# Side-chain changes in an antibody Fv modelled against PrtN

The target, phage-related pyocin activator protein PrtN from Neisseriales (possibly a single domain): MSRTAFLLMAQYEKPLIPLESAAADFLGISARLAKERAAAGTLPFPTMRLADSQKAPRLVHVDDLAKWIDETREDARKQWERSQV

The starting antibody Fv: VH: QVQLQQSGPGLVKPSQTLSLTCTVAGGSIRSRLTSWSWIRQPAGKGLEWIGRITYRGRTNYNPSLKSRVTISVDTSKNQFSLRLSSVTAEDTAVYYCARDNYMGIPAYYGMDVWGKGTTVTVSS VL: AIRMTQSPSSLSASVGDRVTITCQASQDIEKTLNWYQQKPGKAPKLLIYVASRLETGVPSRFSGSGFGTDFTFTISSLQPEDIATYYCQQSFGPYLTFGQGTKLEIK

Modelled complex:
């Protein structure tokens, strides 16, 4: 478990976050758009359902969300370092 | 700077399969915030989206073409490909590949890099 | 499938004119709308994304606006190099669609 995943679990108090919550909190997009992107596989993190049903909610595991956060942070740090030359 | 290099034959006989390849240069096809699209344009007409693929193999196809379209990706060659089966004269067009890329705002995408196009003629 | 309808289909204007092209979606697409320019014999070029944001290197005379179903593309002062066909494109759903295009000519 990464440090970021631990902090996400402290915030959400569960290892699986509803897609709608992750989309609002981290992407700033509507639930409608988030569902379309999940269906297309074009979100910056994977989603899952725990049941074989289109009615089952889409969820995001904190490890996957954390991986995206950490990669984005590293990319931003590298870009910032290049601008300091 | 990413460039898209198209290859494939410009002449295809009716009922055969059209096959085109797009090679990603100056970057990696393994981009988590990118999908790779094919678009076509008959002479004097508008743009028609054919479909897309992510580097992990997730596809979406234009419903009007879905029964005849296969898009594939080969990450080891940094390439994605289009196969369109059972072609007719109505499939004569310029075919483009494009990068549908993250535009700095999550979940908002734009086709910011295009191949130069391949003129494909379906004729006996 | 989300249908995109552009108006007008063609347009003739003089250098220096303000040019306006509209695009209507058959359902609410929020801001998931892009504008492309295609010059004769060339691949399309992305000008505007997220309805209103200019792509890098695009002149400030180009602008876009809209939300939901009704979108507008504007050239504030037409230049000779703006002769092209312009396309809107939605990316809300998994199936991308373009408008039919607007051919812009200089008088």
């Amino acid at each position: 478990m990464s440090r970021t995943a631990f902090l996400l679990m402290a915030q959400y108090e569960k290892p699986l976050i509803p897609l709608e919550s992750a989309a609002a909190d981290f992407l700033g997009i509507s639930a409608r758009l988030a569902k379309e992107r999940a269906a297309a596989g074009t979100l910056p993190f994977p989603t899952m359902r725990l049941a074989d049903s289109q009615k089952a909610p889409r969820l995001v595991h904190v490890d996957d969300l954390a991986k995206w956060i950490d990669e984005t942070r590293e990319d931003a740090r590298k870009q910032w370092e290049r601008s300091q030359v | 700077q990413v460039q898209l290099q198209q290859s494939g034959p410009g002449l295809v006989k009716p009922s055969q399969t059209l096959s085109l390849t797009c090679t990603v240069a100056g970057g990696s096809i393994r981009s988590r915030l990118t999908s790779w699209s094919w678009i076509r344009q008959p002479a004097g007409k508008g743009l028609e989206w054919i479909g897309r693929i992510t580097y992990r193999g997730r596809t979406n196809y234009n419903p009007s073409l879905k029964s005849r379209v296969t898009i594939s990706v080969d990450t080891s060659k940094n390439q994605f490909s289009l196969r369109l089966s059972s072609v007719t004269a109505e499939d004569t067009a310029v075919y483009y590949c494009a990068r549908d890329n993250y535009m700095g705002i999550p979940a908002y995408y734009g086709m910011d890099v295009w191949g130069k196009g391949t003129t494909v003629t379906v004729s006996s | 499938a989300i249908r995109m309808t552009q108006s007008p289909s063609s347009l003739s204007a003089s250098v220096g004119d303000r040019v306006t092209i509209t695009c209507q979606a058959s359902q609410d697409i929020e801001k998931t709308l892009n504008w492309y320019q295609q010059k004769p014999g060339k691949a399309p070029k992305l000008l505007i994304y997220v309805a209103s944001r200019l792509e890098t290197g695009v002149p400030s005379r180009f602008s876009g606006s809209g939300f939901g179903t009704d979108f507008t593309f504007t050239i504030s002062s037409l230049q000779p190099e703006d002769i092209a066909t312009y396309y809107c494109q939605q990316s809300f759903g998994p199936y991308l669609t373009f408008g039919q295009g607007t051919k812009l000519e200089i008088k």

The site combined helical and loop surfaces. Initially, the light chain gathered around target Arg32 and Leu33, heavy-chain CDR-H3 lay against target Leu27, Ile29 and Arg37, and CDR-H1 and CDR-H2 reached target Ala39 to Pro44 and Glu71. Residues are numbered sequentially along each chain, not by an antibody convention.

All structures and outcomes were computed, not measured. Each mutant was built from, and compared with, the best design so far, called the baseline.

## Heavy-chain L33N

Heavy-chain Leu33, in CDR-H1, rested against target Pro44. Put simply, L33N was predicted to make the binder hold the target more tightly, and this mutant became the baseline.

Asn33 hydrogen-bonded to target Trp68. Heavy-chain Arg32 now met target Pro44, and heavy-chain Arg52 met target Thr42, although CDR-H3 lost some contact with target Leu27 and Ile29. A compact amide probably suited this spot because it offered a hydrogen bond that leucine could not.

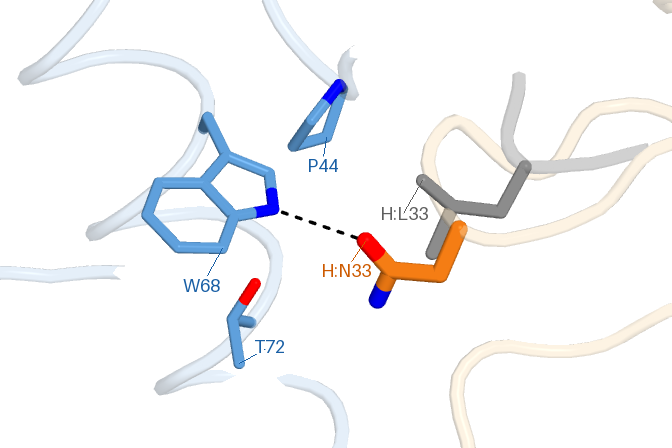
Heavy-chain L33N with target Pro44, Trp68 and Thr72, showing the old side chain in gray, the new one in orange and target residues in blue. Throughout, dashed lines are the polar contacts of just the one model drawn; the text goes by what most predictions agree on, which may be fewer bonds.

## Heavy-chain Y102T and light-chain G93S

Heavy-chain Tyr102, in CDR-H3, hydrogen-bonded to the backbone of target Thr42 and leaned on Pro44, while light-chain Gly93, in CDR-L3, grazed target Glu36. The predicted effect of Y102T with G93S on binding was detrimental, and neither was kept.

Thr102 only brushed target Arg37, and Ser93 remained marginal. The pose shifted, and heavy-chain Arg32 left target Pro44 and bonded to Thr72. Threonine was probably too short to replace tyrosine, though the two changes were not separated.

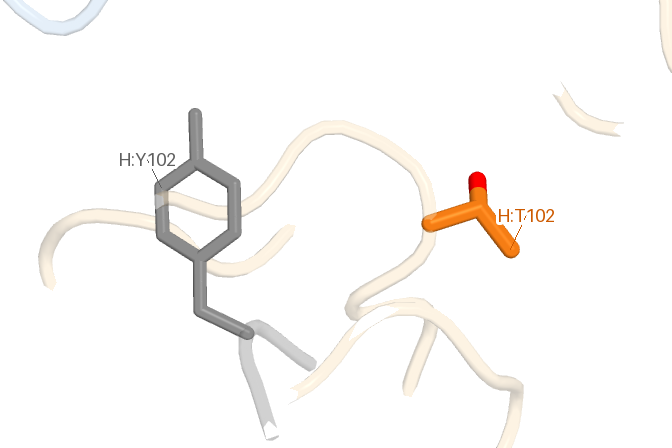
Heavy-chain Y102T, with the old binder laid onto the new pose and no target residue close enough to be drawn.

## Light-chain F92G

Light-chain Phe92, in CDR-L3, lay against target Arg32, Leu33 and Glu36. Compared with the baseline, F92G was predicted to reduce affinity sharply, and it was discarded.

The mutant could not be placed reliably on the target. Glycine removed a broad ring that covered the nonpolar parts of these helical side chains, and it may also have loosened the binder's loop.

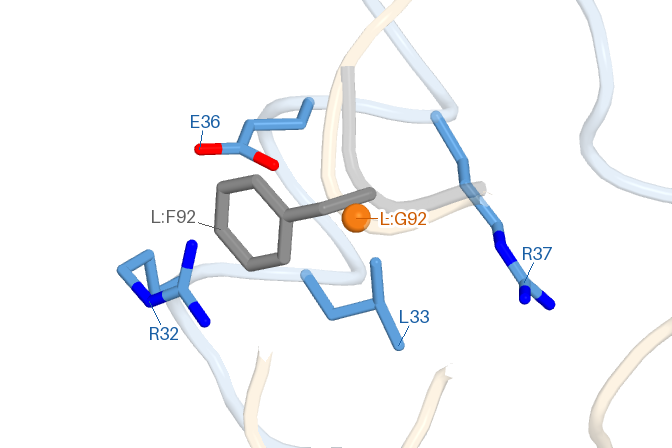
Light-chain F92G with target Arg32, Leu33, Glu36 and Arg37.

## Heavy-chain T54G and R56N

In CDR-H2, heavy-chain Thr54 skimmed target Gly41, and heavy-chain Arg56 sat near the similarly positive target Lys67. In predicted binding, the mutant with T54G and R56N was improved, and both changes entered the baseline.

Gly54 made no lasting contact, and Asn56 lightly touched target Gly41. Heavy-chain Tyr55 settled against target Pro44, while light-chain Ser91 lost a backbone hydrogen bond to target Arg37. Relief of charge repulsion, greater freedom in the loop, or both could have contributed.

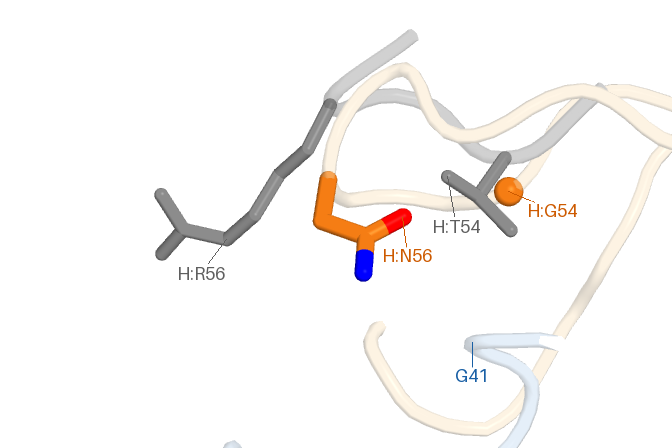
Heavy-chain R56N and T54G with target Gly41.

## Heavy-chain N33K and light-chain D28T

Heavy-chain Asn33 hydrogen-bonded to target Trp68 and Thr72 in this baseline. Light-chain Asp28, in CDR-L1, lay against target Arg32, holding it by a salt bridge and a backbone hydrogen bond. With N33K and D28T, the binder likely ranked far below the baseline, which was retained.

Lys33 formed a salt bridge with target Asp75, but Thr28 scarcely reached target Arg32, and heavy-chain Arg32 lost contact with target Trp68. The new ion pair apparently did not offset the losses at two separate parts of the site.

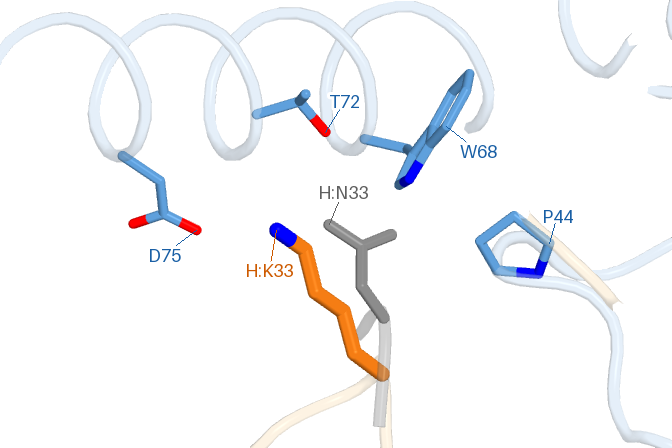
Heavy-chain N33K with target Pro44, Trp68, Thr72 and Asp75.

## Light-chain D28G and F92L

Light-chain Asp28 paired with target Arg32, and light-chain Phe92 covered target Arg32, Leu33 and Glu36. Put simply, D28G with F92L was predicted to make the binder grip much less tightly, and both were dropped.

Gly28 preserved only the backbone hydrogen bond, and Leu92 reached only target Glu36. Light-chain Glu30 also lost its salt bridge to target Arg32. Despite small gains elsewhere in CDR-L3, that arginine had lost both acidic partners and its aromatic cover, which plausibly explained the decline.

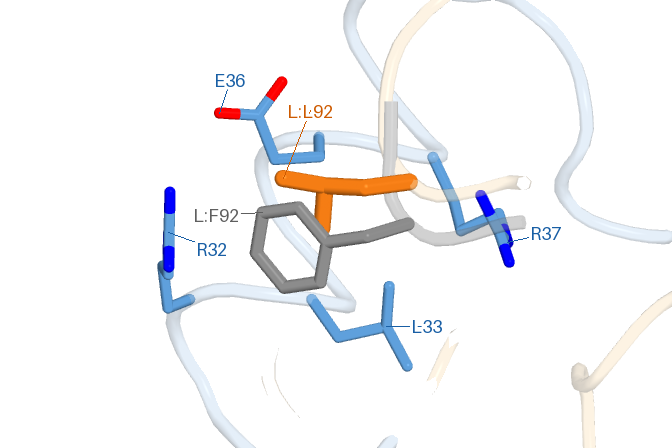
Light-chain F92L with target Arg32, Leu33, Glu36 and Arg37.

## Light-chain T32D

Light-chain Thr32, in CDR-L1, nestled against target Leu33. The computed effect of T32D on binding was strongly detrimental, so threonine stayed.

No dependable pose emerged. Placing a carboxylate against leucine would probably have stripped water from the charge without supplying a polar partner.

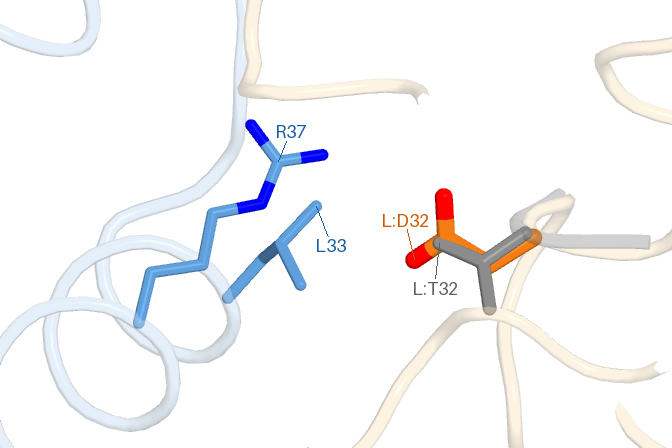
Light-chain T32D, with the mutant laid onto the earlier design's pose beside target Leu33 and Arg37.

## Heavy-chain N101R and Y109F

In CDR-H3, heavy-chain Asn101 had no consistent target contact, while heavy-chain Tyr109 lay along target Arg37 and hydrogen-bonded to the Thr42 backbone. Compared with the baseline, N101R with Y109F was predicted to enhance affinity, and both were carried forward.

Arg101 likewise made no consistent contact. Phe109 fitted against target Arg37 and Thr42, and heavy-chain Tyr102 regained its hydrogen bond to the target Thr42 backbone and its contact with Pro44. Removing one hydroxyl may have freed that backbone for the other tyrosine, but an indirect contribution from Arg101 remained possible.

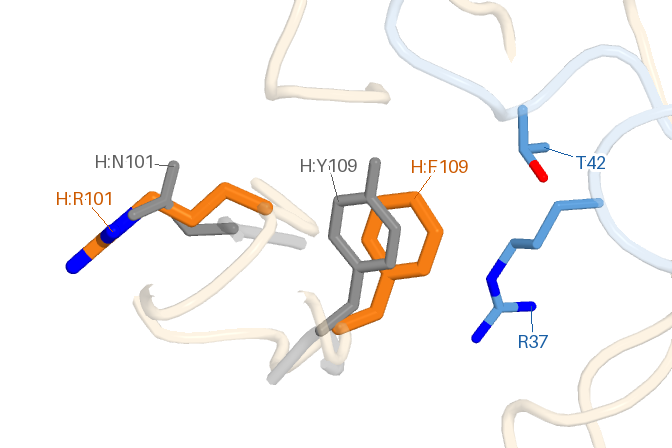
Heavy-chain Y109F and N101R with target Arg37 and Thr42.

## Heavy-chain S35N

Heavy-chain Ser35, in CDR-H1, did not regularly touch the target. In modelled binding, the S35N mutant was impaired, and it was set aside.

Asn35 just reached target Thr42. CDR-H3 gained contacts with target Leu27, Ile29 and Arg37, but heavy-chain Arg32 lost its hold on target Pro44 and Trp68. The larger side chain may have disturbed the seating of CDR-H1.

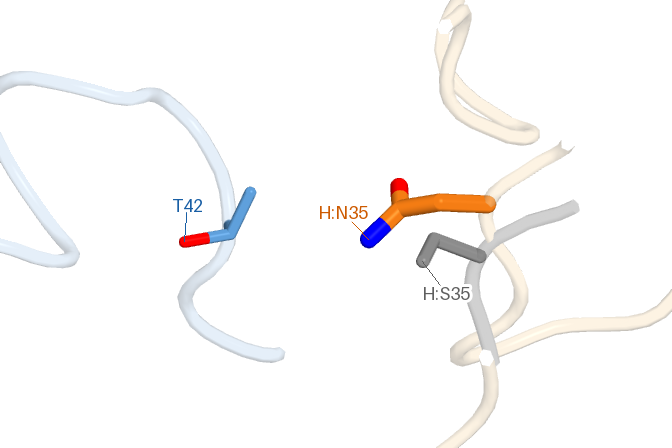
Heavy-chain S35N with target Thr42.

## Light-chain P94I

Light-chain Pro94, in CDR-L3, made glancing contact with target Glu36 and Ala40. With P94I, the binder likely ranked alongside the baseline, and the change was not adopted.

Ile94 pressed against target Ala39 and Ala40, while heavy-chain Arg52 met target Thr42 and heavy-chain Asn60 met Ala40. The contacts did not explain why this closer fit brought no gain.

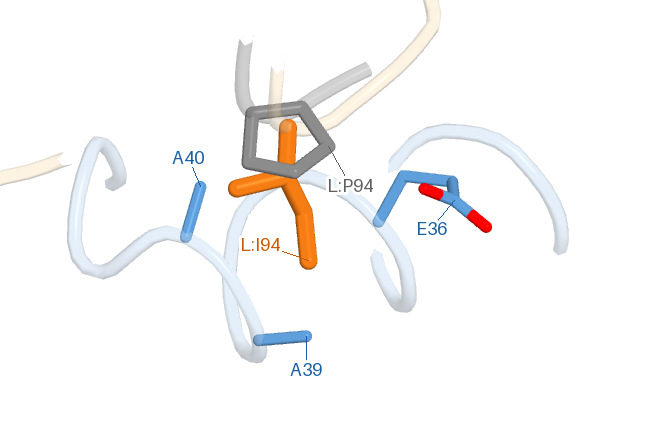
Light-chain P94I with target Glu36, Ala39 and Ala40.

## Heavy-chain R58S and light-chain P94I

Heavy-chain Arg58, in CDR-H2, hydrogen-bonded to the backbone of target Ala39 and stretched over Ala40 and Gly41, while light-chain Pro94 grazed target Glu36 and Ala40. Put simply, R58S with P94I was predicted to leave the binder holding about as tightly as before, and the baseline stood.

Ser58 bonded to the backbone of target Ala40, and Ile94 again met target Ala39 and Ala40. Since P94I alone had been neutral, the long arginine appeared dispensable.

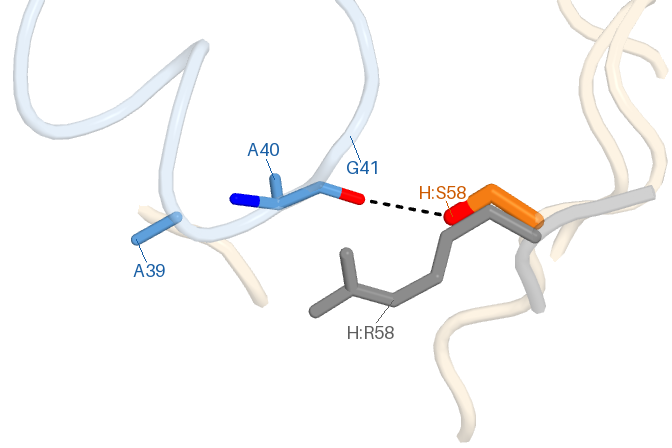
Heavy-chain R58S with target Ala39, Ala40 and Gly41.

## Heavy-chain R58Q and light-chain E30Y

Heavy-chain Arg58 spanned target Ala39 to Gly41. Light-chain Glu30, in CDR-L1, hydrogen-bonded to target Ser30 and formed a salt bridge with target Arg32. The predicted effect of R58Q with E30Y on binding was severely detrimental, and neither was retained.

The binder found no well-defined position. Because position 58 had tolerated serine, replacing the glutamate with a bulky, uncharged ring was the likelier cause, although it was not tested alone.

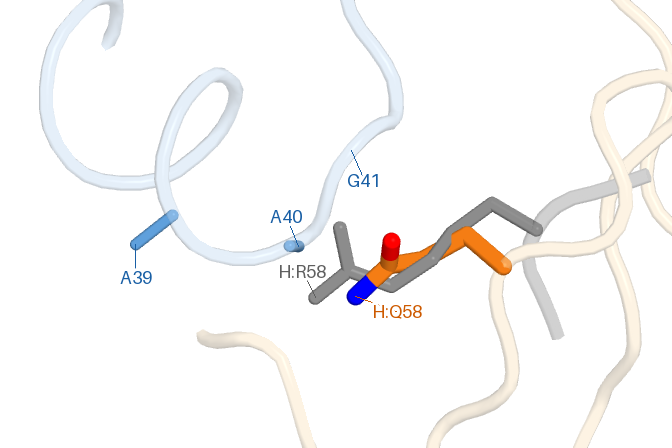
Heavy-chain R58Q with target Ala39, Ala40 and Gly41.

## Heavy-chain R58I

This mutant changed only heavy-chain Arg58, with its hydrogen bond to the target Ala39 backbone and its contacts with Ala40 and Gly41. Compared with the baseline, R58I was predicted to roughly preserve affinity, and arginine remained.

Ile58 touched only target Gly41. Neither the charge nor the hydrogen bond therefore seemed important here.

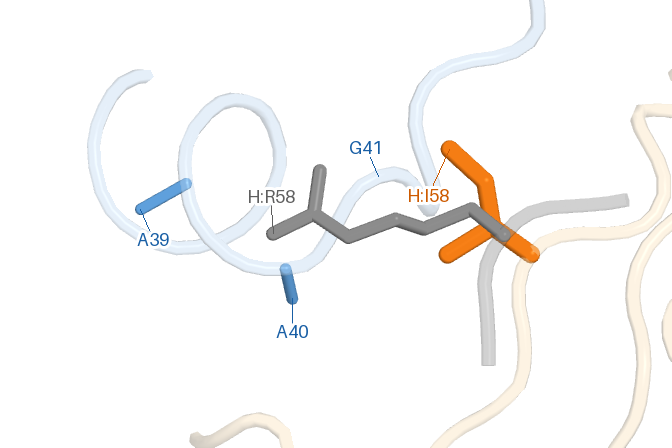
Heavy-chain R58I with target Ala39, Ala40 and Gly41.

## Heavy-chain R32N and R52T

Heavy-chain Arg32, in CDR-H1, lay among target Pro44, Lys67, Trp68 and Glu71. Despite the nearby positive charge of Lys67, it hydrogen-bonded to the Pro44 backbone and formed a salt bridge with Glu71. Heavy-chain Arg52, in CDR-H2, brushed target Ala40 and Thr42. In predicted binding, the mutant with R32N and R52T was greatly impaired, and it was rejected.

Asn32 hardly reached target Glu71, and Thr52 had no stable contact. Heavy-chain Asn33, Tyr55 and Ile105 also lost their contacts with target Trp68, Pro44 and Leu27, respectively. Loss of the more extensively engaged Arg32 probably dominated, but R52T could have contributed.

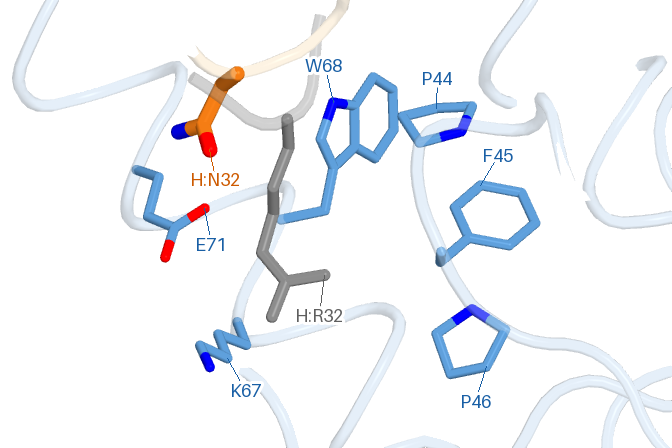
Heavy-chain R32N with target Pro44, Phe45, Pro46, Lys67, Trp68 and Glu71.

## Heavy-chain N33L and light-chain E30N

Heavy-chain Asn33 hydrogen-bonded to target Trp68, and light-chain Glu30 engaged target Ser30 and Arg32. With N33L and E30N, the binder likely ranked far below the baseline, and both were abandoned.

Its placement on the target was uncertain. N33L undid an earlier favorable change, while E30N shortened and neutralized a salt-bridge partner, so both may have cost something.

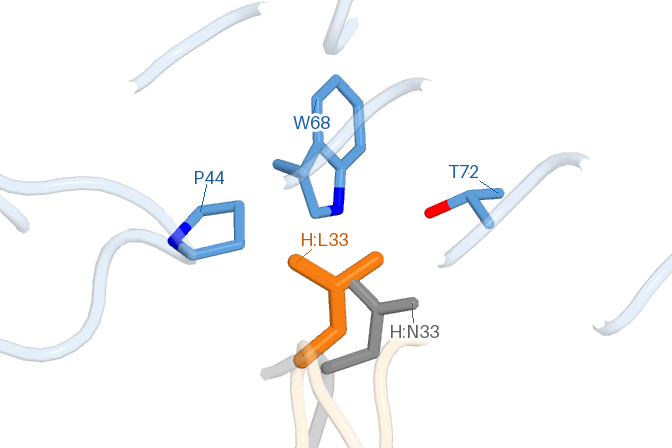
Heavy-chain N33L, with the mutant laid onto the earlier design's pose beside target Pro44, Trp68 and Thr72.

## Light-chain E30P

Here light-chain Glu30, the partner of target Ser30 and Arg32, was changed alone. Put simply, E30P was predicted to make the binder hold far less tightly, and it was not kept.

No convincing complex formed in the prediction. Proline could have distorted CDR-L1, but the similar results of mutants carrying tyrosine or asparagine here suggested that the missing carboxylate mattered.

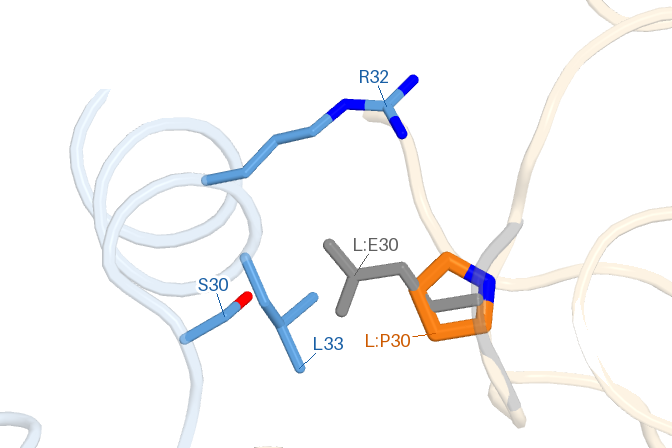
Light-chain E30P with target Ser30, Arg32 and Leu33.

## The final design

The best design carried heavy-chain L33N, T54G, R56N, N101R and Y109F, with the light chain unchanged. It was predicted to bind far better than the starting Fv, and its interface was modelled with confidence.

Final sequence: VH: QVQLQQSGPGLVKPSQTLSLTCTVAGGSIRSRNTSWSWIRQPAGKGLEWIGRIGYNGRTNYNPSLKSRVTISVDTSKNQFSLRLSSVTAEDTAVYYCARDRYMGIPAYFGMDVWGKGTTVTVSS VL: AIRMTQSPSSLSASVGDRVTITCQASQDIEKTLNWYQQKPGKAPKLLIYVASRLETGVPSRFSGSGFGTDFTFTISSLQPEDIATYYCQQSFGPYLTFGQGTKLEIK

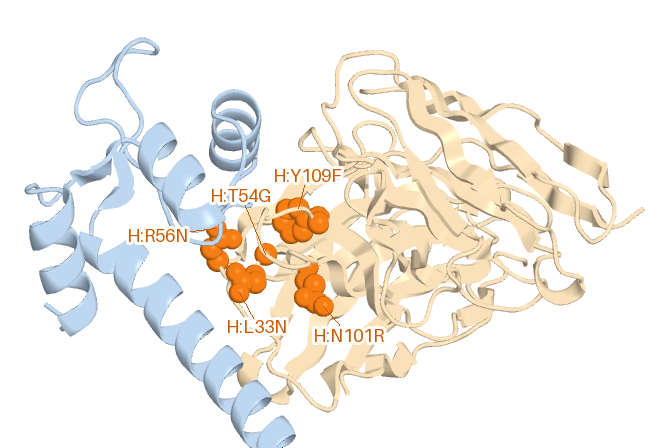
The final complex, with the target in pale blue, the binder in pale orange and side chains that differ from the start as orange spheres.

## What this target wants from a binder

Around target Arg32 and Leu33, the predictions favored acidic side chains at light-chain positions 28 and 30, a broad aromatic ring at 92, and a small uncharged residue at 32. Positions 30, 32 and 92 each proved sensitive to a single change, whereas Asp28 was only changed alongside other residues.

Around target Pro44, Trp68 and Glu71, they favored a long, positive arginine at heavy-chain position 32 and a compact amide at 33. Target Arg37, Thr42 and Pro44 were served by heavy-chain Phe109 and the hydrogen-bonding Tyr102, although both preferences rested on paired changes, as did that for heavy-chain Gly54 with neutral Asn56. Heavy-chain position 58 and light-chain position 94, near target Ala39 and Ala40, accepted substitutions without predicted gain.

The predictions argued against removing the acids or the ring around target Arg32, placing a negative charge against target Leu33, shortening heavy-chain Arg32 or Tyr102, and enlarging heavy-chain Ser35.